# What makes a minibinder better against this DUF1269 domain-containing protein?

The target is a DUF1269 domain-containing protein from a Solirubrobacterales bacterium, and the binder is a 92-residue helical minibinder. Everything below is computed, structures and outcomes alike: the rankings come from a model's own confidence in the interface, and nothing has been measured.

Target sequence: MSDDEMGSIGYLAAEFPSGWITEEDAAILLDAVDRRIIRVLDLEFLTKDDDGSVRRLELHELENPDGVDLGVWTGAYSGVLDDSDMAEIGSSIEPGSLAGIVIYENLWTLDLDAVLHGHGARLIADGRIEPEDLVAALDQTDDR

Starting binder sequence: SLFHLSKDKLLFALAAVVVQEFAQGKLSRESLISILEAVKKRVSEKYAKYVQRLIEAAKKNDKNEAIKVAIEYGEAMGAERRVKNIRKLFGQ

The target site mixes greasy patches with charge. Met6, Leu41, Val80 and Ile89 offer hydrophobic surface, Tyr11 adds an aromatic ring, Arg36 and Arg39 are positive, and Asp85, Glu88 and Glu105 are negative. A loop from Gly75 to Asp82 runs through the middle.

In the starting model, the binder's N-terminal loop (Leu2 to His4) meets the target's Tyr11 and Asp85. Its helix 1 lies along Met6, Arg39 and Leu41, with binder Glu21 forming a salt bridge to target Arg39. Helix 2 reaches Asp4 and Met6, and helix 5 covers the Thr74 to Ser78 stretch. Each mutant below is compared with the reference, meaning the best design so far.

## p.Leu14Tyr + p.Arg82Gln

Substitution set p.Leu14Tyr + p.Arg82Gln: predicted to match the reference, which stays. In helix 1, Leu14 sits against the target's Met6 and Leu41; Tyr14 keeps both and adds a hydrogen bond to Glu105. In helix 5, Arg82 hydrogen-bonds to several target backbone positions, while Gln82 keeps only the one at Gly75. A gain at one site may be offsetting a loss at the other, but the pair can't be separated.

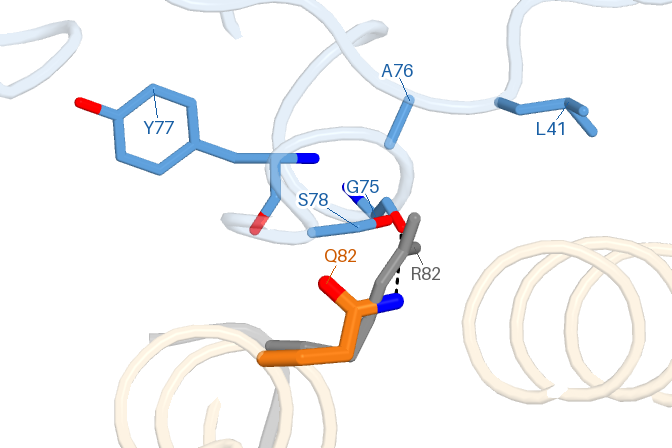
Close-up of p.Arg82Gln, old side chain gray and new one orange, with target residues Leu41, Gly75, Ala76, Tyr77 and Ser78 in blue. Here and below, any dashes link polar atoms that lie close in one sampled model; the text goes by what most predictions agree on, which may be fewer bonds.

## p.Lys9Thr + p.Leu27Asp

Predicted binding under p.Lys9Thr + p.Leu27Asp is impaired, so the reference stands. Lys9, early in helix 1, rests on the target's Val80, and Thr9 still does. Leu27, in a loop, only grazes Arg39; Asp27 forms salt bridges with Arg36 and Arg39. Contacts from helix 2 to the target's Asp4 disappear. On paper the new charge pairing looks favorable, so the contacts don't clearly explain the drop.

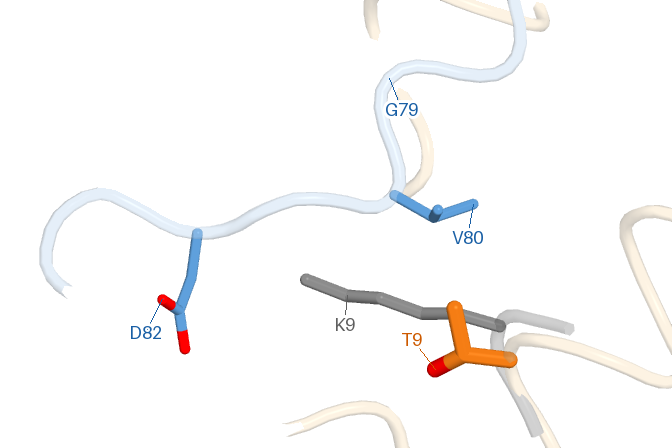
Close-up of p.Lys9Thr with target residues Gly79, Val80 and Asp82.

## p.Ala13Ile

The effect of p.Ala13Ile on target engagement is a predicted reduction relative to the reference, which is kept. Ala13 is in helix 1, lightly touching the target's Leu41, Ser78 and Val80. Ile13 presses more firmly on Leu41. This change is alone, so the drop belongs to it; probably the larger side chain is a poor fit in a tight spot.

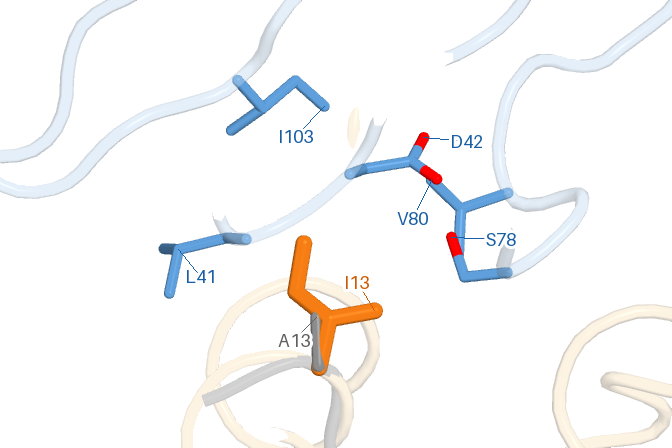
Close-up of p.Ala13Ile with target residues Leu41, Asp42, Ser78, Val80 and Ile103.

## p.Leu14His

With p.Leu14His made, the binder is expected to grip the target more tightly than the reference does, and this mutant becomes the new reference. Leu14 touches only Met6 and Leu41 on the target. His14 holds both and adds a hydrogen bond to Glu105. The likely reason is that a polar ring can serve the greasy surface and the acid together.

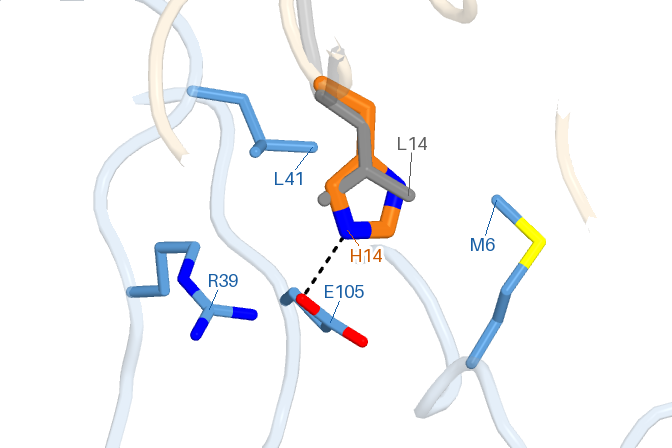
Close-up of p.Leu14His with target residues Met6, Arg39, Leu41 and Glu105.

## p.His14Lys + p.Ala38Met + p.Arg81Trp

The mutant with p.His14Lys + p.Ala38Met + p.Arg81Trp is a weaker predicted hit than the reference, which is retained. Lys14 swaps the hydrogen bond to target Glu105 for a salt bridge, but loses Leu41 and sits near the like-charged Arg39. Met38, in helix 2, adds contact with Glu5. Trp81, in helix 5, spreads over Arg56 to Glu58 and Tyr77 but gives up Arg81's salt bridge to Glu58. Lysine's clash of charge may contribute, though three changes came together.

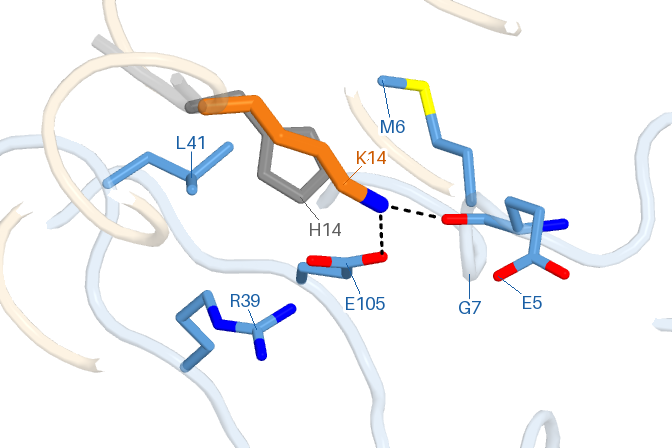
Close-up of p.His14Lys with target residues Glu5, Met6, Gly7, Arg39, Leu41 and Glu105.

## p.Leu2Asn + p.His4Asn + p.Asn64Asp

Substitution set p.Leu2Asn + p.His4Asn + p.Asn64Asp: computed to be level with the reference, so nothing is carried forward. In the N-terminal loop, Leu2 lies against the target's Tyr11, Leu81 and Ile89, whereas Asn2 only skims Tyr11 and Glu88. His4 has just glancing contacts; Asn4 gains a hydrogen bond from its backbone to Asp85. Residue 64, in helix 4, is away from the target either way. The loss at 2 and the gain at 4 may cancel.

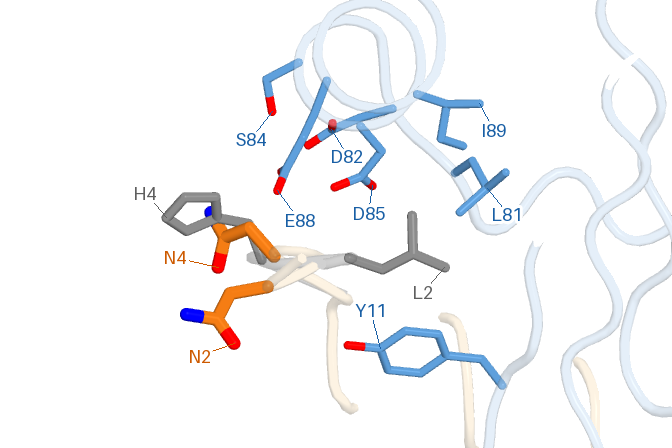
Close-up of p.Leu2Asn and p.His4Asn with target residues Tyr11, Leu81, Asp82, Ser84, Asp85, Glu88 and Ile89.

## p.Phe3Leu + p.His4Asn + p.Leu5Ile

Predicted binding under p.Phe3Leu + p.His4Asn + p.Leu5Ile is improved, and all three changes enter the reference. Phe3 only brushes the target's Asp85 in the prior model. Leu3 settles against Tyr11, Leu81, Asp85 and Ile89, with a backbone hydrogen bond to Tyr11. Asn4 again pairs through its backbone with Asp85, and Ile5 adds Ile103 to Val80. The loop as a whole seems better seated on a greasy surface, but no single change can claim the credit.

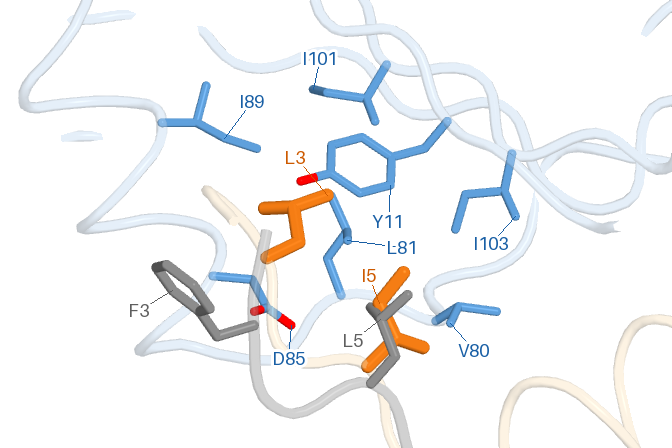
Close-up of p.Phe3Leu and p.Leu5Ile with target residues Tyr11, Val80, Leu81, Asp85, Ile89, Ile101 and Ile103.

## p.Leu2Met

The effect of p.Leu2Met on target engagement is predicted to be comparable to the reference, which doesn't change. Leu2 meets the target's Tyr11 and Glu88; Met2 keeps these, along with the backbone hydrogen bond to Tyr11, and reaches Ile89 too. One flexible hydrophobic side chain replaces another, so a neutral result is unsurprising.

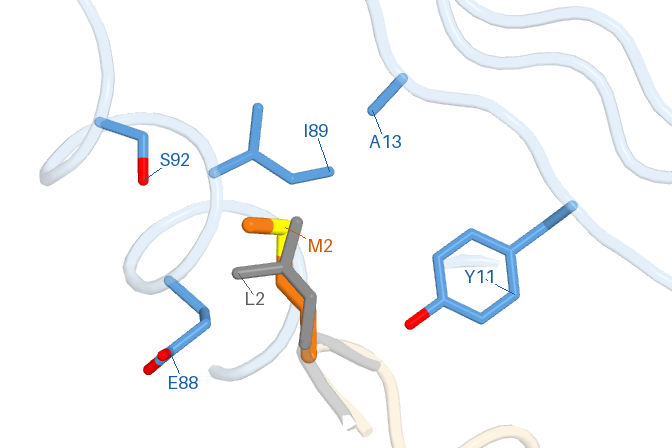
Close-up of p.Leu2Met with target residues Tyr11, Ala13, Glu88, Ile89 and Ser92.

## p.Ile5Met + p.Leu27Tyr

With p.Ile5Met + p.Leu27Tyr made, the binder is modelled to grip the target more loosely than the reference does, so the reference is unchanged. Met5 keeps the target's Val80 and Ile103 and adds Tyr11. Tyr27 merely grazes Arg39, as Leu27 did. Contacts are mostly kept or gained, so they don't explain the loss.

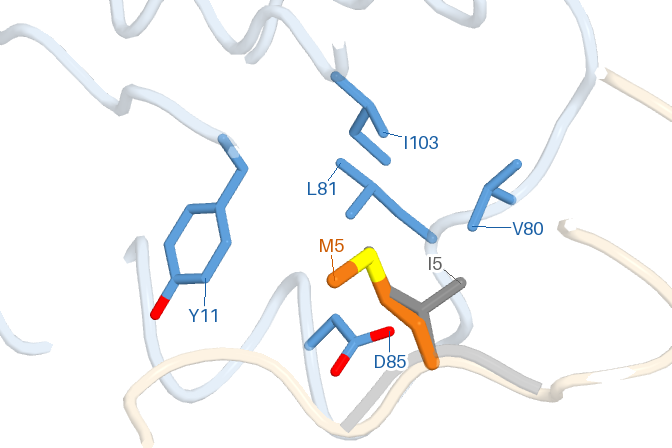
Close-up of p.Ile5Met with target residues Tyr11, Val80, Leu81, Asp85 and Ile103.

## p.Leu2Phe + p.Ala13Met

The mutant with p.Leu2Phe + p.Ala13Met is a comparable predicted hit to the reference, which remains in place. Phe2 gains the target's Ile89 and Ser92 but drops the backbone hydrogen bond to Tyr11. Met13 reaches Leu41, Asp42, Val80 and Ile103, while binder residues 3, 5 and 10 each lose a contact. The larger side chains appear to trade contacts rather than add them.

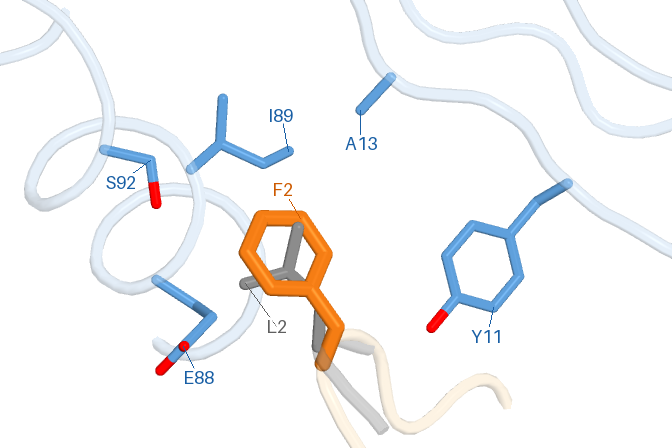
Close-up of p.Leu2Phe with target residues Tyr11, Ala13, Glu88, Ile89 and Ser92.

## p.Leu3Phe + p.Tyr47His + p.Leu54Ile

Substitution set p.Leu3Phe + p.Tyr47His + p.Leu54Ile: predicted to match the reference, which holds. Phe3 keeps Leu3's target neighbors and adds Ile101, but the backbone hydrogen bond to Tyr11 goes. Residues 47 and 54, in helix 3, don't touch the target before or after. Either hydrophobic side chain seems workable at position 3 here.

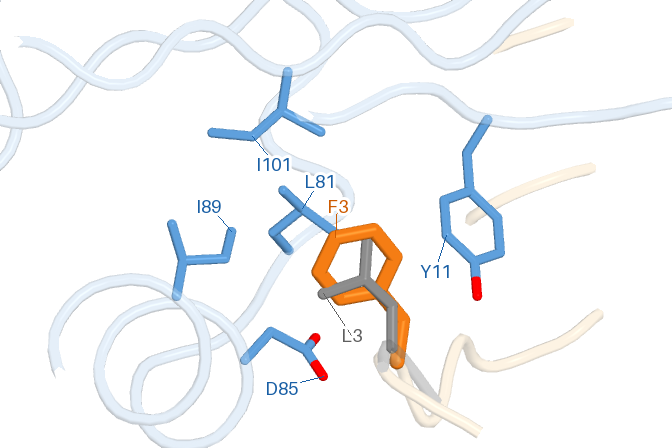
Close-up of p.Leu3Phe with target residues Tyr11, Leu81, Asp85, Ile89 and Ile101.

## p.Lys9Leu + p.Leu11Val

Predicted binding under p.Lys9Leu + p.Leu11Val is preserved, with no change of reference. Leu9 rests on the target's Val80 just as Lys9 did. Leu11 makes only slight contact with Met6, and the shorter Val11 makes none. So little changes at the interface that a neutral outcome fits.

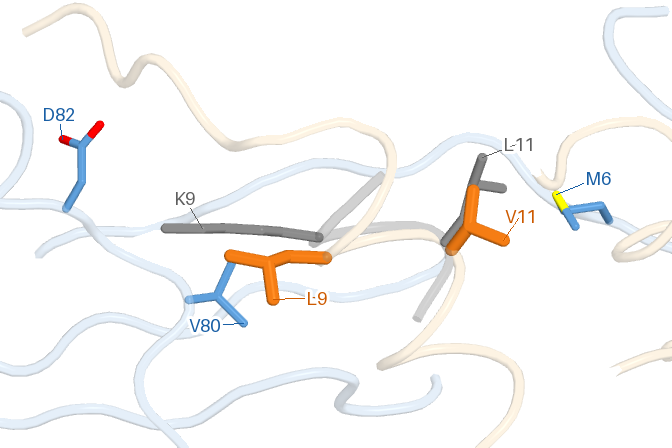
Close-up of p.Lys9Leu and p.Leu11Val with target residues Met6, Val80 and Asp82.

## p.Ala16Ser + p.Ser31Glu

The effect of p.Ala16Ser + p.Ser31Glu on target engagement is a predicted improvement over the reference, and the pair is carried forward. Residue 16, in helix 1, has no lasting contact with the target as Ala or Ser. Ser31, in helix 2, has none either, but Glu31 forms a salt bridge with the target's Arg36. That opposite-charge pairing is the likeliest reason, though Ser16 wasn't tested apart from it.

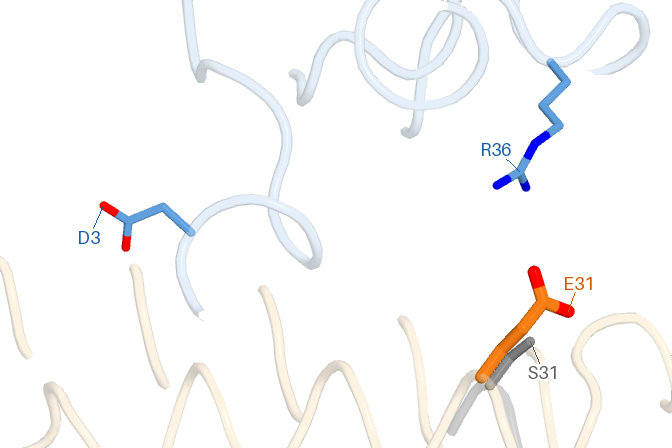
Close-up of p.Ser31Glu with target residues Asp3 and Arg36.

## p.Ala13Pro + p.Leu89Asn

With p.Ala13Pro + p.Leu89Asn made, the binder is predicted to grip the target far more loosely than the reference does; the reference stays. Pro13 touches the target's Leu41 and Val80, but proline tends to disrupt a helix, and helix 1 spans much of the site. In helix 5, Asn89 loses Leu89's contact with Thr74. The proline is a plausible main cause, not an isolated one.

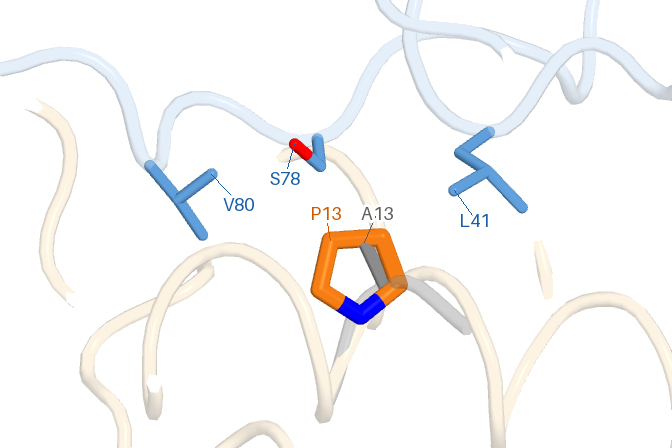
Close-up of p.Ala13Pro with target residues Leu41, Ser78 and Val80.

## p.Glu37Arg + p.Asn64Asp + p.Arg81Asp

The mutant with p.Glu37Arg + p.Asn64Asp + p.Arg81Asp is a comparable predicted hit to the reference, which is kept. Arg37, in helix 2, brushes the target's Asp4, where Glu37 touched nothing. Asp81 keeps Tyr77 but loses Arg81's contact with Glu58 and its hydrogen bond to the backbone of Leu57. Asp64 remains remote. The model seems tolerant of losing Arg81's contacts, at least in this combination.

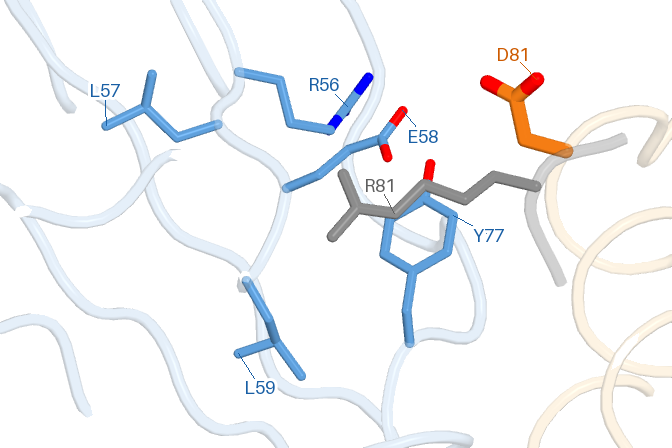
Close-up of p.Arg81Asp with target residues Arg56, Leu57, Glu58, Leu59 and Tyr77.

## p.Leu3Met + p.Glu21Lys

Substitution set p.Leu3Met + p.Glu21Lys: predicted to underperform the reference, which stands. Met3 loses the backbone hydrogen bond to the target's Tyr11 and its contact with Ile89. At the far end of helix 1, Glu21's salt bridge with Arg39 vanishes, and Lys21 touches nothing. Putting a positive charge near Arg39 is a likely cost, but Met3 may share it.

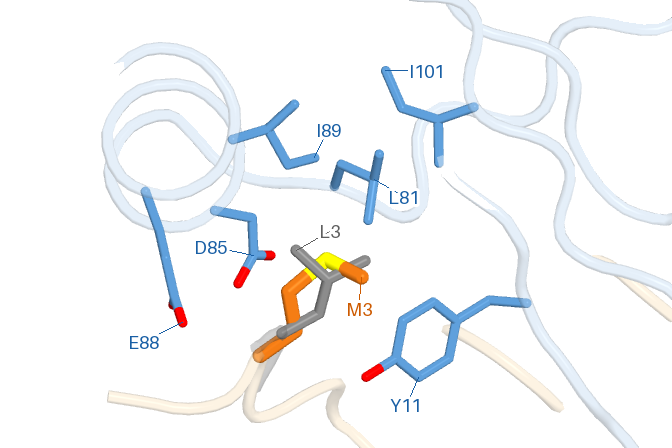
Close-up of p.Leu3Met with target residues Tyr11, Leu81, Asp85, Glu88, Ile89 and Ile101.

## p.Asn85Thr

Predicted binding under p.Asn85Thr is preserved, and the reference is unaltered. Asn85, in helix 5, lies against the target's Thr74 and hydrogen-bonds to its backbone. Thr85 keeps the contact without the hydrogen bond, which therefore seems to matter little.

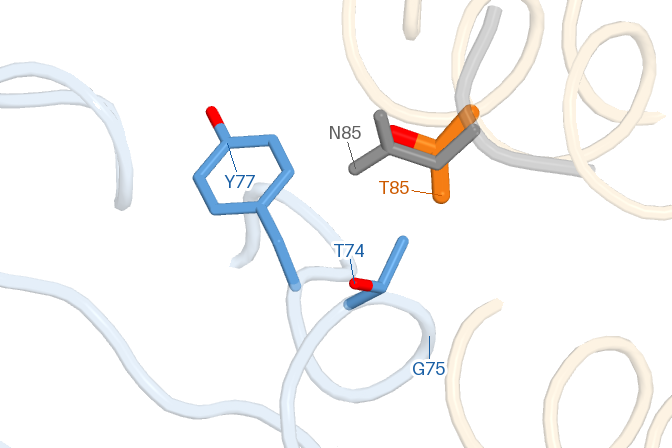
Close-up of p.Asn85Thr with target residues Thr74, Gly75 and Tyr77.

## p.Glu37Arg

The effect of p.Glu37Arg on target engagement is predicted to be comparable to the reference, so the change isn't adopted. Alone this time, Arg37 rests against the target's Asp4, which Glu37 doesn't reach. Opposite charges suit each other, but this contact at the rim appears to add little.

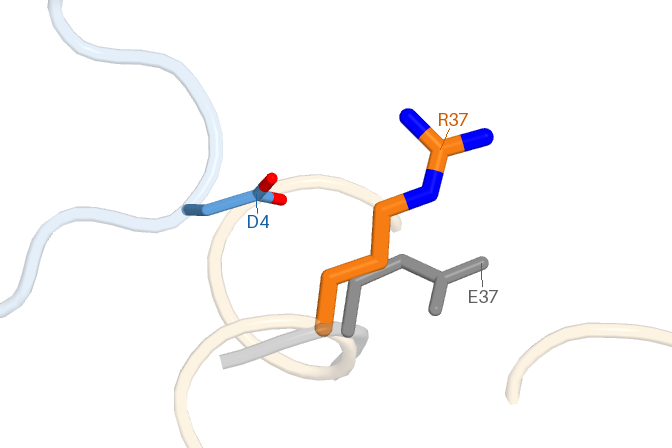
Close-up of p.Glu37Arg with target residue Asp4.

## The overall best design

The best design is the reference left standing after p.Glu37Arg. It carries p.Phe3Leu, p.His4Asn, p.Leu5Ile, p.Leu14His, p.Ala16Ser and p.Ser31Glu, and it is predicted to be far better than the start.

Final binder sequence: SLLNISKDKLLFAHASVVVQEFAQGKLSREELISILEAVKKRVSEKYAKYVQRLIEAAKKNDKNEAIKVAIEYGEAMGAERRVKNIRKLFGQ

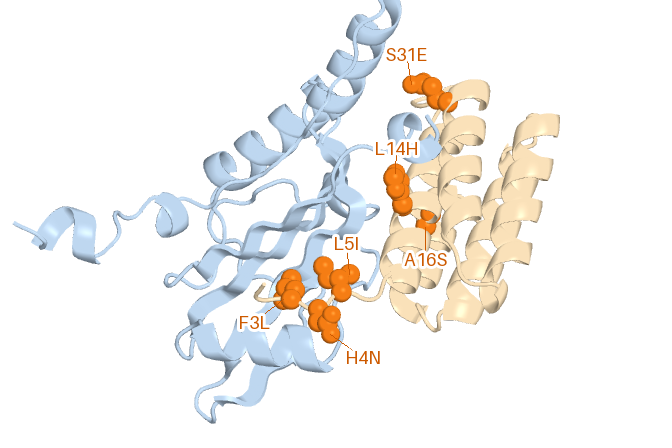
The whole final complex, target pale blue and binder pale orange, with the side chains that differ from the start shown as orange spheres.

## What this target wants from a binder

The predictions favor an N-terminal loop that is hydrophobic at positions 3 and 5, facing the target's Tyr11, Val80, Ile89 and Ile103. Leu3, Asn4 and Ile5 work as a set; Phe3 is also tolerated in that setting, while Met at 3 or 5 appears only in weaker combinations. Position 2 is forgiving.

In helix 1, position 14 favors a side chain that meets Met6 and Leu41 and also hydrogen-bonds to Glu105. His is the clearest case; Lys there, close to Arg39, came in a losing set. Keep position 13 small: Ile alone is predicted to hurt, and Pro came with the steepest fall, though Met passed in a pair.

Facing Arg36 and Arg39, acids at 31 and 21 look favorable, and a lysine at 21 looks unwise. Yet Asp27 reached the same arginines in a losing pair, so a salt bridge alone is no guarantee. Along helix 5, Arg82, Asn85 and Leu89 line the Thr74 to Ser78 stretch, but single contacts there, such as Asn85's hydrogen bond, seem expendable.